# Designing a nanobody against a gammaproteobacterial thioesterase

Target, a thioesterase from Gammaproteobacteria: MDALGHLNNVVYYRYAETARIHYLEKLGMFNKQSFLVLAQASCKYILPVVYPETLQIGVRCKKIGTTSIVFEYLFYSQQQQKTVATAQAVVVNLDKETNKSKPWSEQQRQDVFALEQTVNHIPEH

Starting nanobody, numbered sequentially along the chain: QVQLVETGGGLVQPGGSLRLSCTASGFTVGNYTMTWYRQAPGKQRELVAVILSRSGVQNYTDSVRGRFTISRDNTKNMVYLQMNSLKPEDTAVYYCNVFGRDSWGQGTQVTVSS

The predicted pose of the binder on its target:
């Protein structure tokens, strides 16, 4: 909590990171030949959150590019029954040996589309 | 030739269980994202479950989550759908496929009724 008794803005980024890691683990995208770099992150705070509140965090792939994924987050308060914040993050796939951006494989791309189809979503591409 | 043959459907009472099998030939199921779809009369074919190609992680639509389990056996080149706690709304023809492929087998009929 911050000095005003509200959820600290940094905590939203921590929640987003946890959700993103889980998503990427489901896709098997952590491997020995590549690593993923956070290139950009932003958060839009819509309503203040006070202790105690329960937040549900949704994460999905907004866009999958050649070497990047844009994640989109929604923070929903059960107590307020409203979206209290949204966020985005850009992750880039890097080759561990060259330190240059590395395209997603066709199988990685298909896995993203298959996972997103379970919630009727088609990422931009 | 890619072929997928669905079996294991039948008539079952509400709350019952069935296990569907998908026998694949012409490719190795472990190299692809495998799916189960279903189509009820007069409705569009809908995705039910996926098993991801690289991680082997399963995912499900909300209507079946917690009740259905997709799995595969790479040595037998088969994909399965274990269906528990069946409801009348699960009545449909069930199809196995490779994600993104637009060629379908005959499917297997599942009917849930008292």
């Amino acid at each position: 909590m911050d000095a005003l008794g509200h959820l600290n803005n940094v905590v939203y980024y921590r929640y987003a990171e946890t959700a993103r890691i889980h998503y990427l683990e489901k896709l098997g995208m952590f491997n020995k030949q590549s690593f993923l770099v956070l290139a950009q992150a932003s958060c839009k705070y819509i309503l203040p959150v006070v202790y105690p509140e329960t937040l549900q965090i949704g994460v999905r792939c907004k866009k999958i590019g050649t070497t990047s994924i844009v994640f989109e987050y929604l923070f929903y308060s059960q107590q307020q029954q409203k979206t209290v914040a949204t966020a985005q993050a850009v992750v880039v796939n890097l080759d561990k040996e060259t330190n240059k951006s590395k395209p997603w494989s066709e199988q990685q791309r298909q896995d993203v589309f298959a996972l997103e189809q379970t919630v009727n979503h088609i990422p931009e591409h | 030739q890619v072929q997928l043959v669905e079996t294991g459907g039948g008539l079952v009472q509400p709350g019952g269980s069935l296990r569907l099998s998908c026998t694949a030939s012409g490719f190795t199921v472990g190299n692809y994202t495998m799916t189960w779809y279903r189509q009820a009369p007069g409705k569009q074919r809908e995705l039910v479950a996926v098993i991801l190609s690289r991680s082997g992680v399963q995912n499900y639509t909300d209507s079946v989550r917690g009740r259905f389990t997709i799995s595969r056996d790479n040595t037998k080149n088969m994909v399965y759908l274990q269906m528990n706690s069946l409801k009348p709304e699960d009545t449909a023809v069930y199809y196995c496929n490779v994600f993104g492929r637009d060629s379908w087998g005959q499917g297997t009929q599942v009917t849930v009724s008292s």

All structures and outcomes here are computed predictions, untested by experiment.

## CDR3 and CDR2 against the target's helices

Problem. The starting nanobody is our first working design. Its F99, in CDR3, packs against target Q110, F113, A114 and Q117. How does F99→L affect the predicted bound state?

Solution. It is strongly destabilised, and F99 stays. No reliable pose emerges, so the contacts cannot say why, but leucine may be too small to cover this stretch of helix.

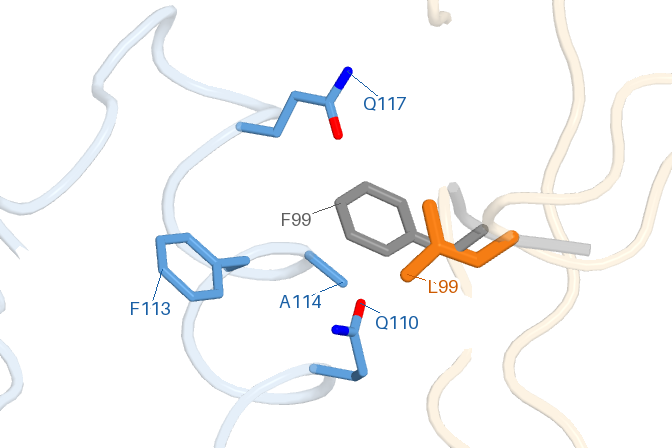
F99→L by target Q110, F113, A114 and Q117, with the old side chain gray, the new one orange and target residues blue. Throughout, dashed lines are the polar contacts of just the one model drawn; the text follows the consensus of the predictions, so the two can differ.

Problem. Binder L52, in CDR2, lies against target L27 and D111. Where does L52→T stand relative to the working design in predicted binding?

Solution. Far behind, so it is dropped. The complex cannot be modelled with confidence. Threonine is shorter and more polar, probably a poor partner for target L27.

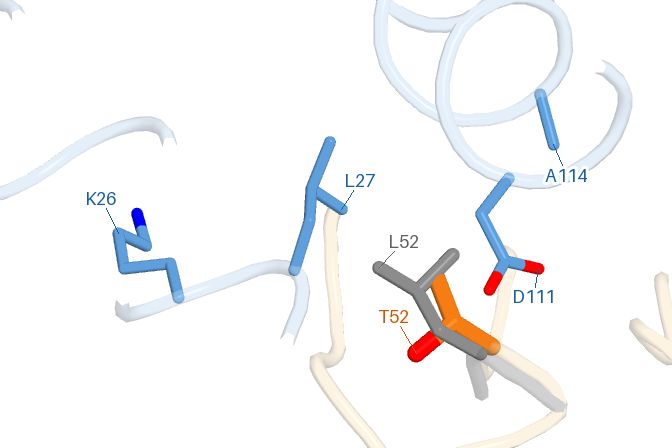
L52→T by target K26, L27, D111 and A114.

Problem. Binder S55, in CDR2, hydrogen-bonds to the backbone of target K26. Is predicted binding with S55→M tighter, looser or the same?

Solution. About the same, and serine stays. Methionine gives up the hydrogen bond and rests against target G28. The contacts do not show why this exchange is tolerated.

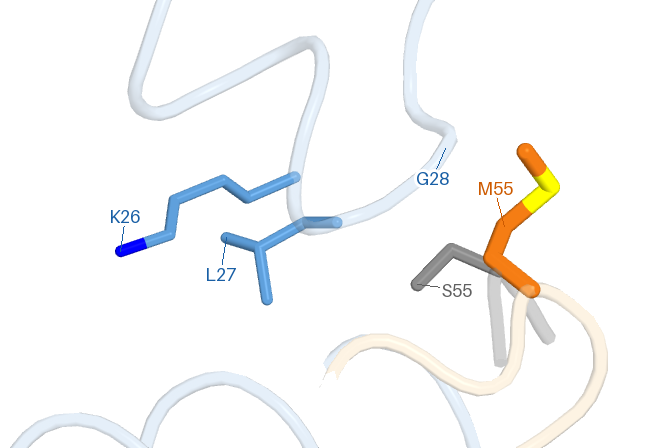
S55→M by target K26, L27 and G28.

Problem. Return to binder L52, against target L27 and D111. Does L52→F diminish predicted binding?

Solution. No, it enhances it, and F52 enters the working design. The ring keeps both partners and reaches target A114 and L115, probably filling a hydrophobic patch more completely. Elsewhere, binder T33 gains a hydrogen bond to target Q107, while binder V50 eases off target T118 and binder S53 loses a hydrogen bond to target D111.

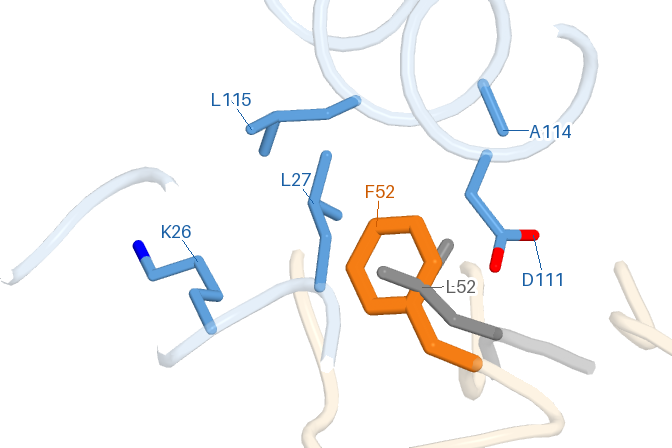
L52→F by target K26, L27, D111, A114 and L115.

## CDR1 and the CDR2 loop

Problem. In the working design, N31 of CDR1 only grazes target Q107. What does N31→S do to the predicted bound state?

Solution. It is essentially unaltered, and N31 stays. Serine makes equally faint contact, suggesting that the asparagine side chain contributes little.

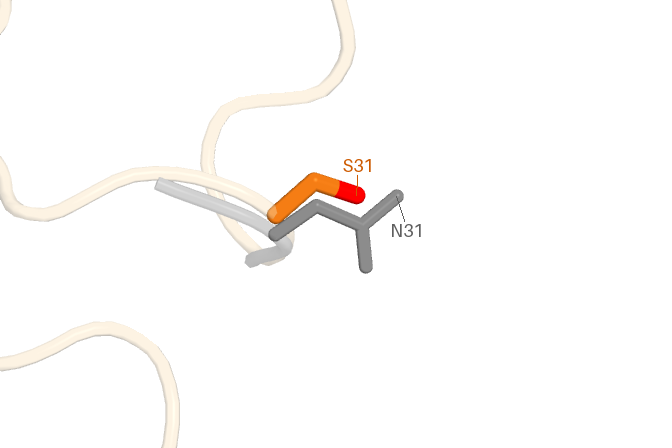
N31→S, with no target residue near enough to draw.

Problem. N31→Y puts a large ring at the same binder position, on the fringe of target Q107. Where does this design stand in predicted binding?

Solution. Roughly level with the working design, which is kept. Tyrosine also just brushes target Q107, so its bulk apparently finds nothing to fill.

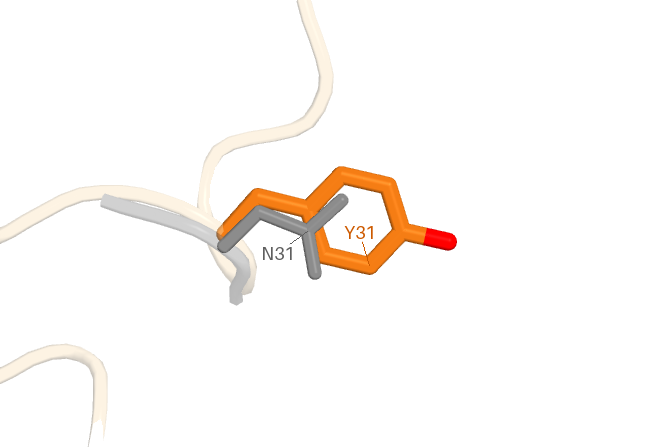
N31→Y, with no target residue near enough to draw.

Problem. Binder R54, in CDR2, hydrogen-bonds to the backbone of target G28. What is the predicted verdict on R54→Y: tighter, looser or the same?

Solution. Much the same, so R54 remains. Tyrosine replaces the hydrogen bond with packing against target Q107, perhaps an even trade.

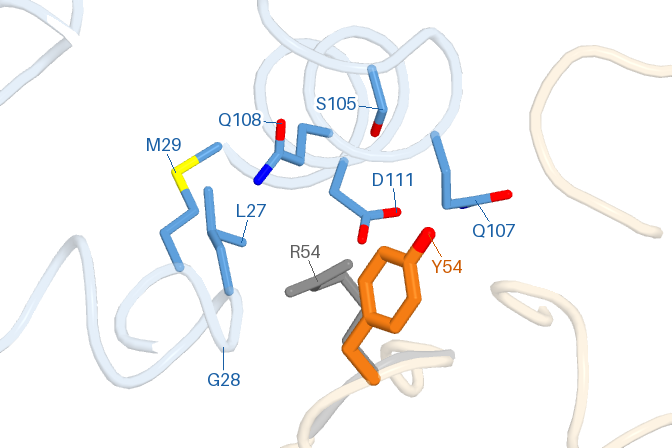
R54→Y near target G28, Q107, Q108 and D111.

Problem. Binder F52 contacts target L27, D111, A114 and L115. Is predicted binding diminished by F52→Y?

Solution. Yes, severely, and F52 is retained. There is no trustworthy pose to inspect. Tyrosine adds only a hydroxyl, which may be crowded or buried without a hydrogen-bond partner.

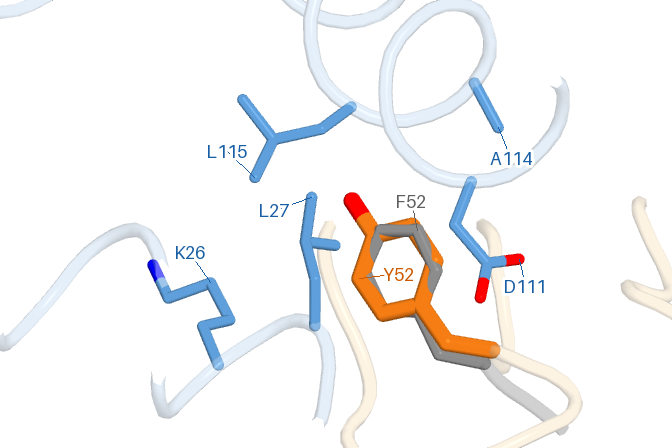
F52→Y by target K26, L27, D111, A114 and L115.

Problem. F52→V offers those same target residues a small, branched hydrocarbon. How is the predicted bound state affected?

Solution. It is greatly destabilised, and the mutation is discarded. Again no dependable pose appears. Valine, like threonine, is probably too short, so hydrophobicity without reach seems insufficient.

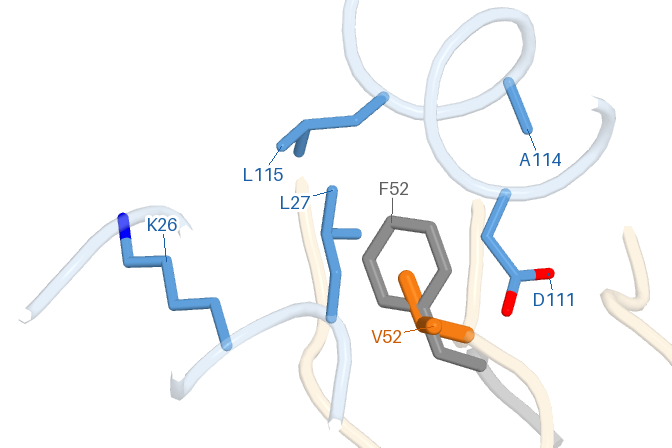
F52→V by target K26, L27, D111, A114 and L115.

Problem. Binder R54 still holds its hydrogen bond to the backbone of target G28. Where does R54→I place the design in predicted binding?

Solution. Ahead, and I54 joins F52 in the working design. Isoleucine packs against target G28, Q107 and Q108, while binder S53 settles against target Q107 and binder S55 against target L27. A compact hydrophobic group may seat the loop more snugly than arginine or tyrosine does.

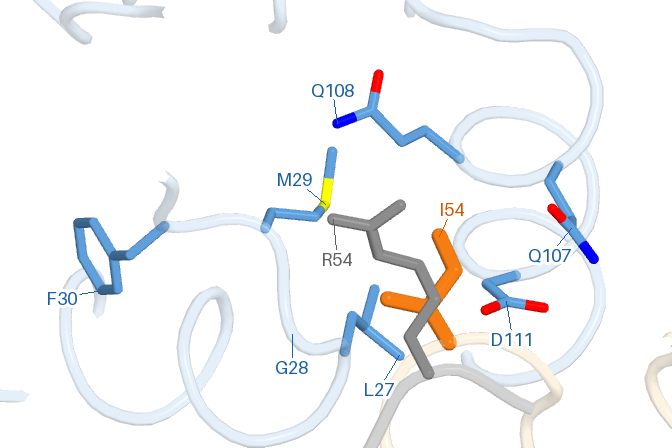
R54→I near target L27, G28, Q107, Q108 and D111.

## Along the helix from Q107 to T118

Problem. Binder V50, in CDR2, makes only marginal contact with target A114 and T118. Does V50→G give tighter, looser or unchanged predicted binding?

Solution. Much looser, so V50 stays. Glycine has no lasting target contact. Binder Y32 and T33 gain contacts around target Q110 and A114, but framework Y37 loses its hydrogen bond to target Q117, and framework L47 leaves target Q117 and T118. Valine may support the surrounding binding surface despite touching little itself.

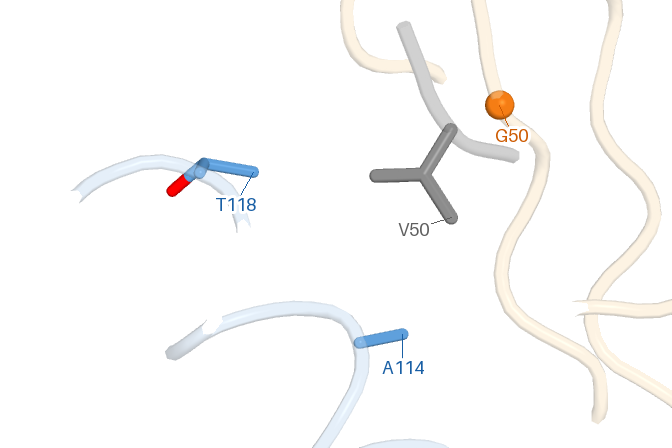
V50→G by target A114 and T118.

Problem. With F52 and I54 in place, binder F99 still covers target Q110, F113, A114 and Q117. Does F99→L diminish predicted binding in this setting?

Solution. Yes, sharply, and it is set aside. As before, no reliable pose forms. The gains in CDR2 apparently cannot make up for losing this ring.

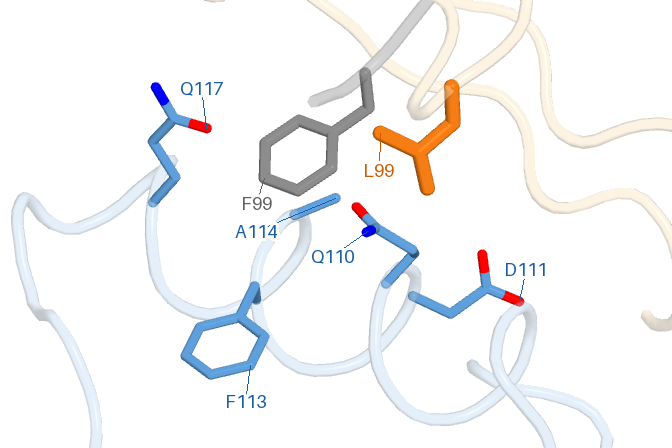
F99→L by target Q110, D111, F113, A114 and Q117.

Problem. Binder N31 continues to skim target Q107. What impact does the flexible, hydrophobic side chain of N31→M have on the predicted bound state?

Solution. Hardly any, and N31 is kept. Methionine scarcely reaches target Q107 either, consistent with a position at the interface's edge.

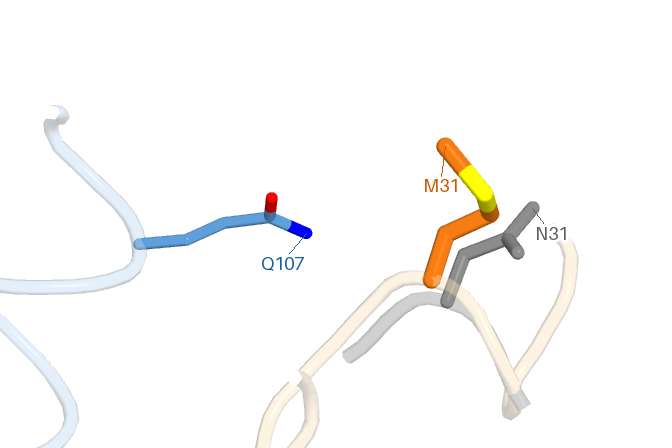
N31→M beside target Q107.

## CDR2 around target K26 and L115

Problem. Binder S55 now packs against target L27 as well as hydrogen-bonding to the backbone of target K26. Where does S55→A stand in predicted binding?

Solution. Behind the working design, which keeps serine. Alanine still meets target L27 but lacks the hydrogen bond. Binder N59 gains contact with target K26, and binder F99 loses target Q117. The hydroxyl may help position the loop in this design, although methionine managed without it in the starting one.

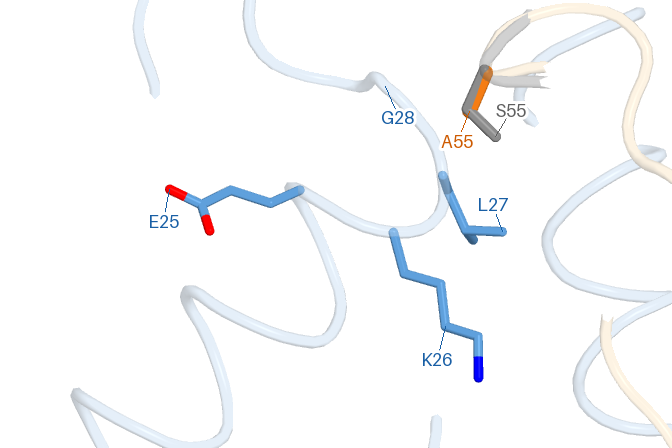
S55→A by target E25, K26, L27 and G28.

Problem. S55→G removes the side chain from this binder position beside target K26 and L27. Is predicted binding tighter, looser or the same?

Solution. Far looser, and it is rejected. Glycine holds no steady contact, binder F52 loses target A114, and binder S53 and I54 lose their packing against target Q107. Added flexibility may unsettle the whole loop.

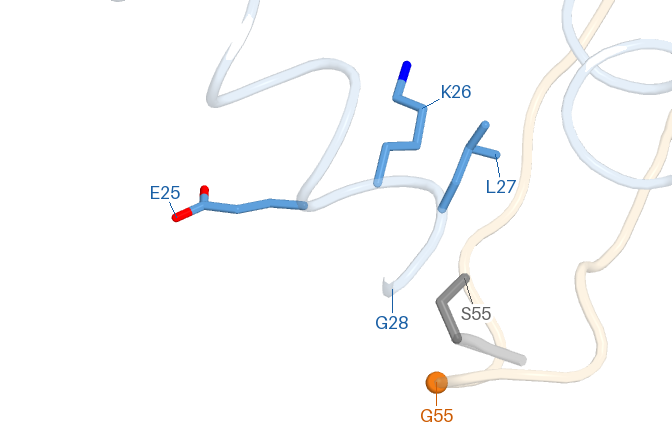
S55→G by target E25, K26, L27 and G28.

Problem. Binder N59, in CDR2, packs against target L115 and T118 and hydrogen-bonds to the latter. Does N59→Y diminish predicted binding?

Solution. Yes, greatly, so N59 remains. Tyrosine keeps only the packing against target T118. Binder T33 gains target A114 and binder S53 switches its hydrogen bonding from target Q107 to D111, but framework Y37 and L47 both lose target Q117. The bulky ring probably shifts the nanobody along this helix.

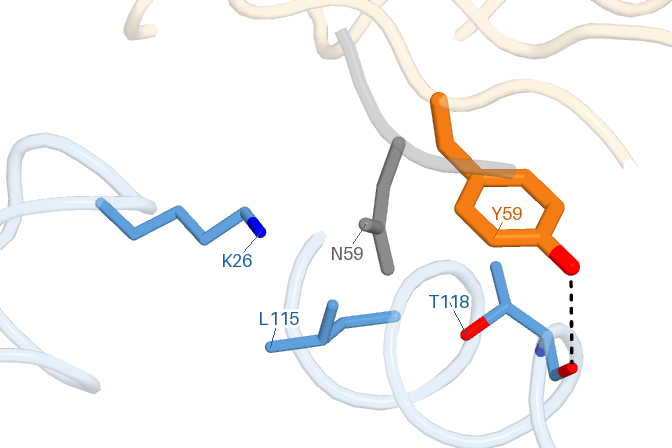
N59→Y by target K26, L115 and T118.

Problem. Consider S55→L, again replacing the binder serine that contacts target K26 and L27. How does the predicted bound state respond?

Solution. It is strongly destabilised, and S55 stays. Leucine touches target G28 instead, and binder I54 loses target Q108. Methionine also met G28 without a penalty, so that contact does not explain the result. Leucine's branching or the changed neighbours at 52 and 54 may matter.

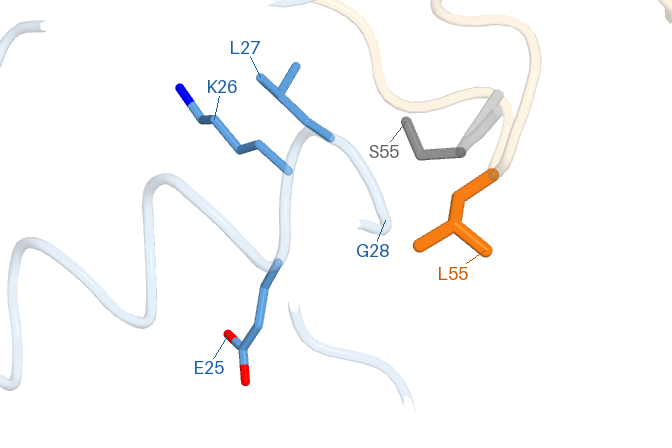
S55→L by target E25, K26, L27 and G28.

## CDR3 near target Q110 and F113

Problem. Binder F99 spans target Q110, F113, A114 and Q117. Where does F99→V stand against the working design in predicted binding?

Solution. Far behind, and F99 is retained. Valine reaches only target Q110. In CDR2, F52 loses target A114, S53 its packing against target Q107, and I54 target Q108. Together with the leucine results, this suggests that the broad ring steadies the entire interface.

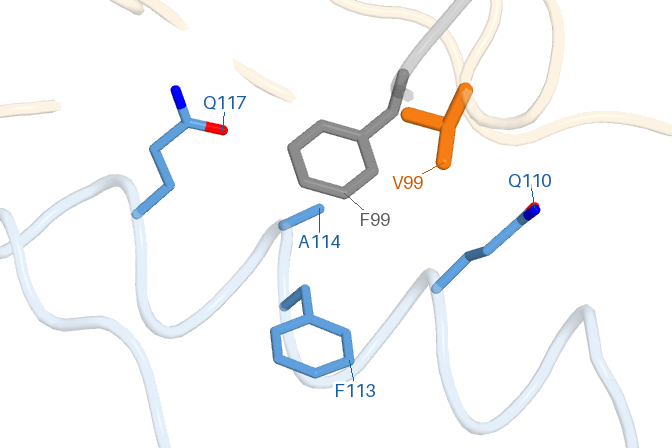
F99→V by target Q110, F113, A114 and Q117.

Problem. Binder G100, in CDR3, has only a glancing contact with target Q110. What is the predicted verdict on G100→R: tighter, looser or the same?

Solution. Tighter, and R100 is carried forward. Arginine packs against target F113, plausibly using its long chain and flat charged end to cover the ring. Binder S53 and I54 gain hydrogen bonds to target D111, while binder S53 leaves target Q107 and binder Y37 loses its hydrogen bond to target Q117.

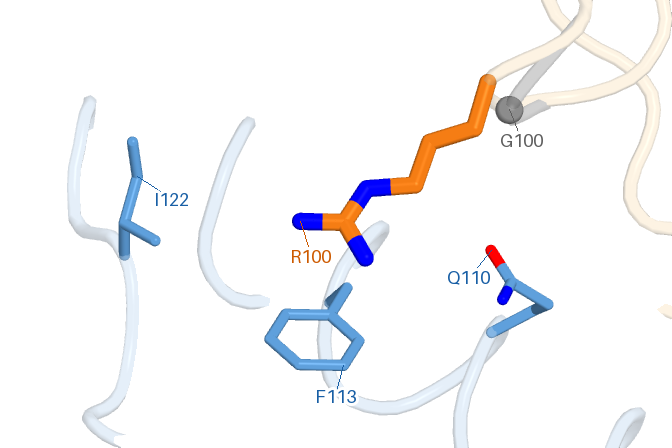
G100→R by target Q110, F113 and I122.

## What this target asks of a binder

The best design carries L52→F/R54→I/G100→R and is predicted to bind far better than the start, with a confidently modelled interface.

Final nanobody: QVQLVETGGGLVQPGGSLRLSCTASGFTVGNYTMTWYRQAPGKQRELVAVIFSISGVQNYTDSVRGRFTISRDNTKNMVYLQMNSLKPEDTAVYYCNVFRRDSWGQGTQVTVSS

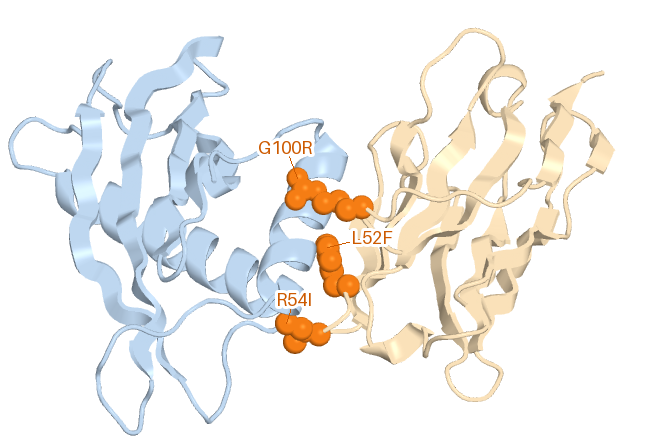
The final complex, with the target pale blue, the binder pale orange and the changed side chains as orange spheres.

The predictions favor two phenylalanines as anchors: binder F52 on target K26, L27, D111, A114 and L115, and binder F99 on target Q110, F113, A114 and Q117. Around them, they favor a compact hydrophobic isoleucine at binder position 54, against target G28, Q107 and Q108, and a long arginine at 100, against target F113.

Small polar residues complete the modelled interface. Binder T33 and S53 hydrogen-bond to target D111, binder S55 to the backbone of target K26, and binder N59 to target K26 and T118. Binder position 31 tolerates every replacement tried.

The predictions argue against short side chains or a ring hydroxyl at binder position 52, smaller aliphatic residues at 99, glycine at 50 and tyrosine at 59. Once F52 and I54 are present, they also favor keeping serine at 55 over alanine, glycine or leucine.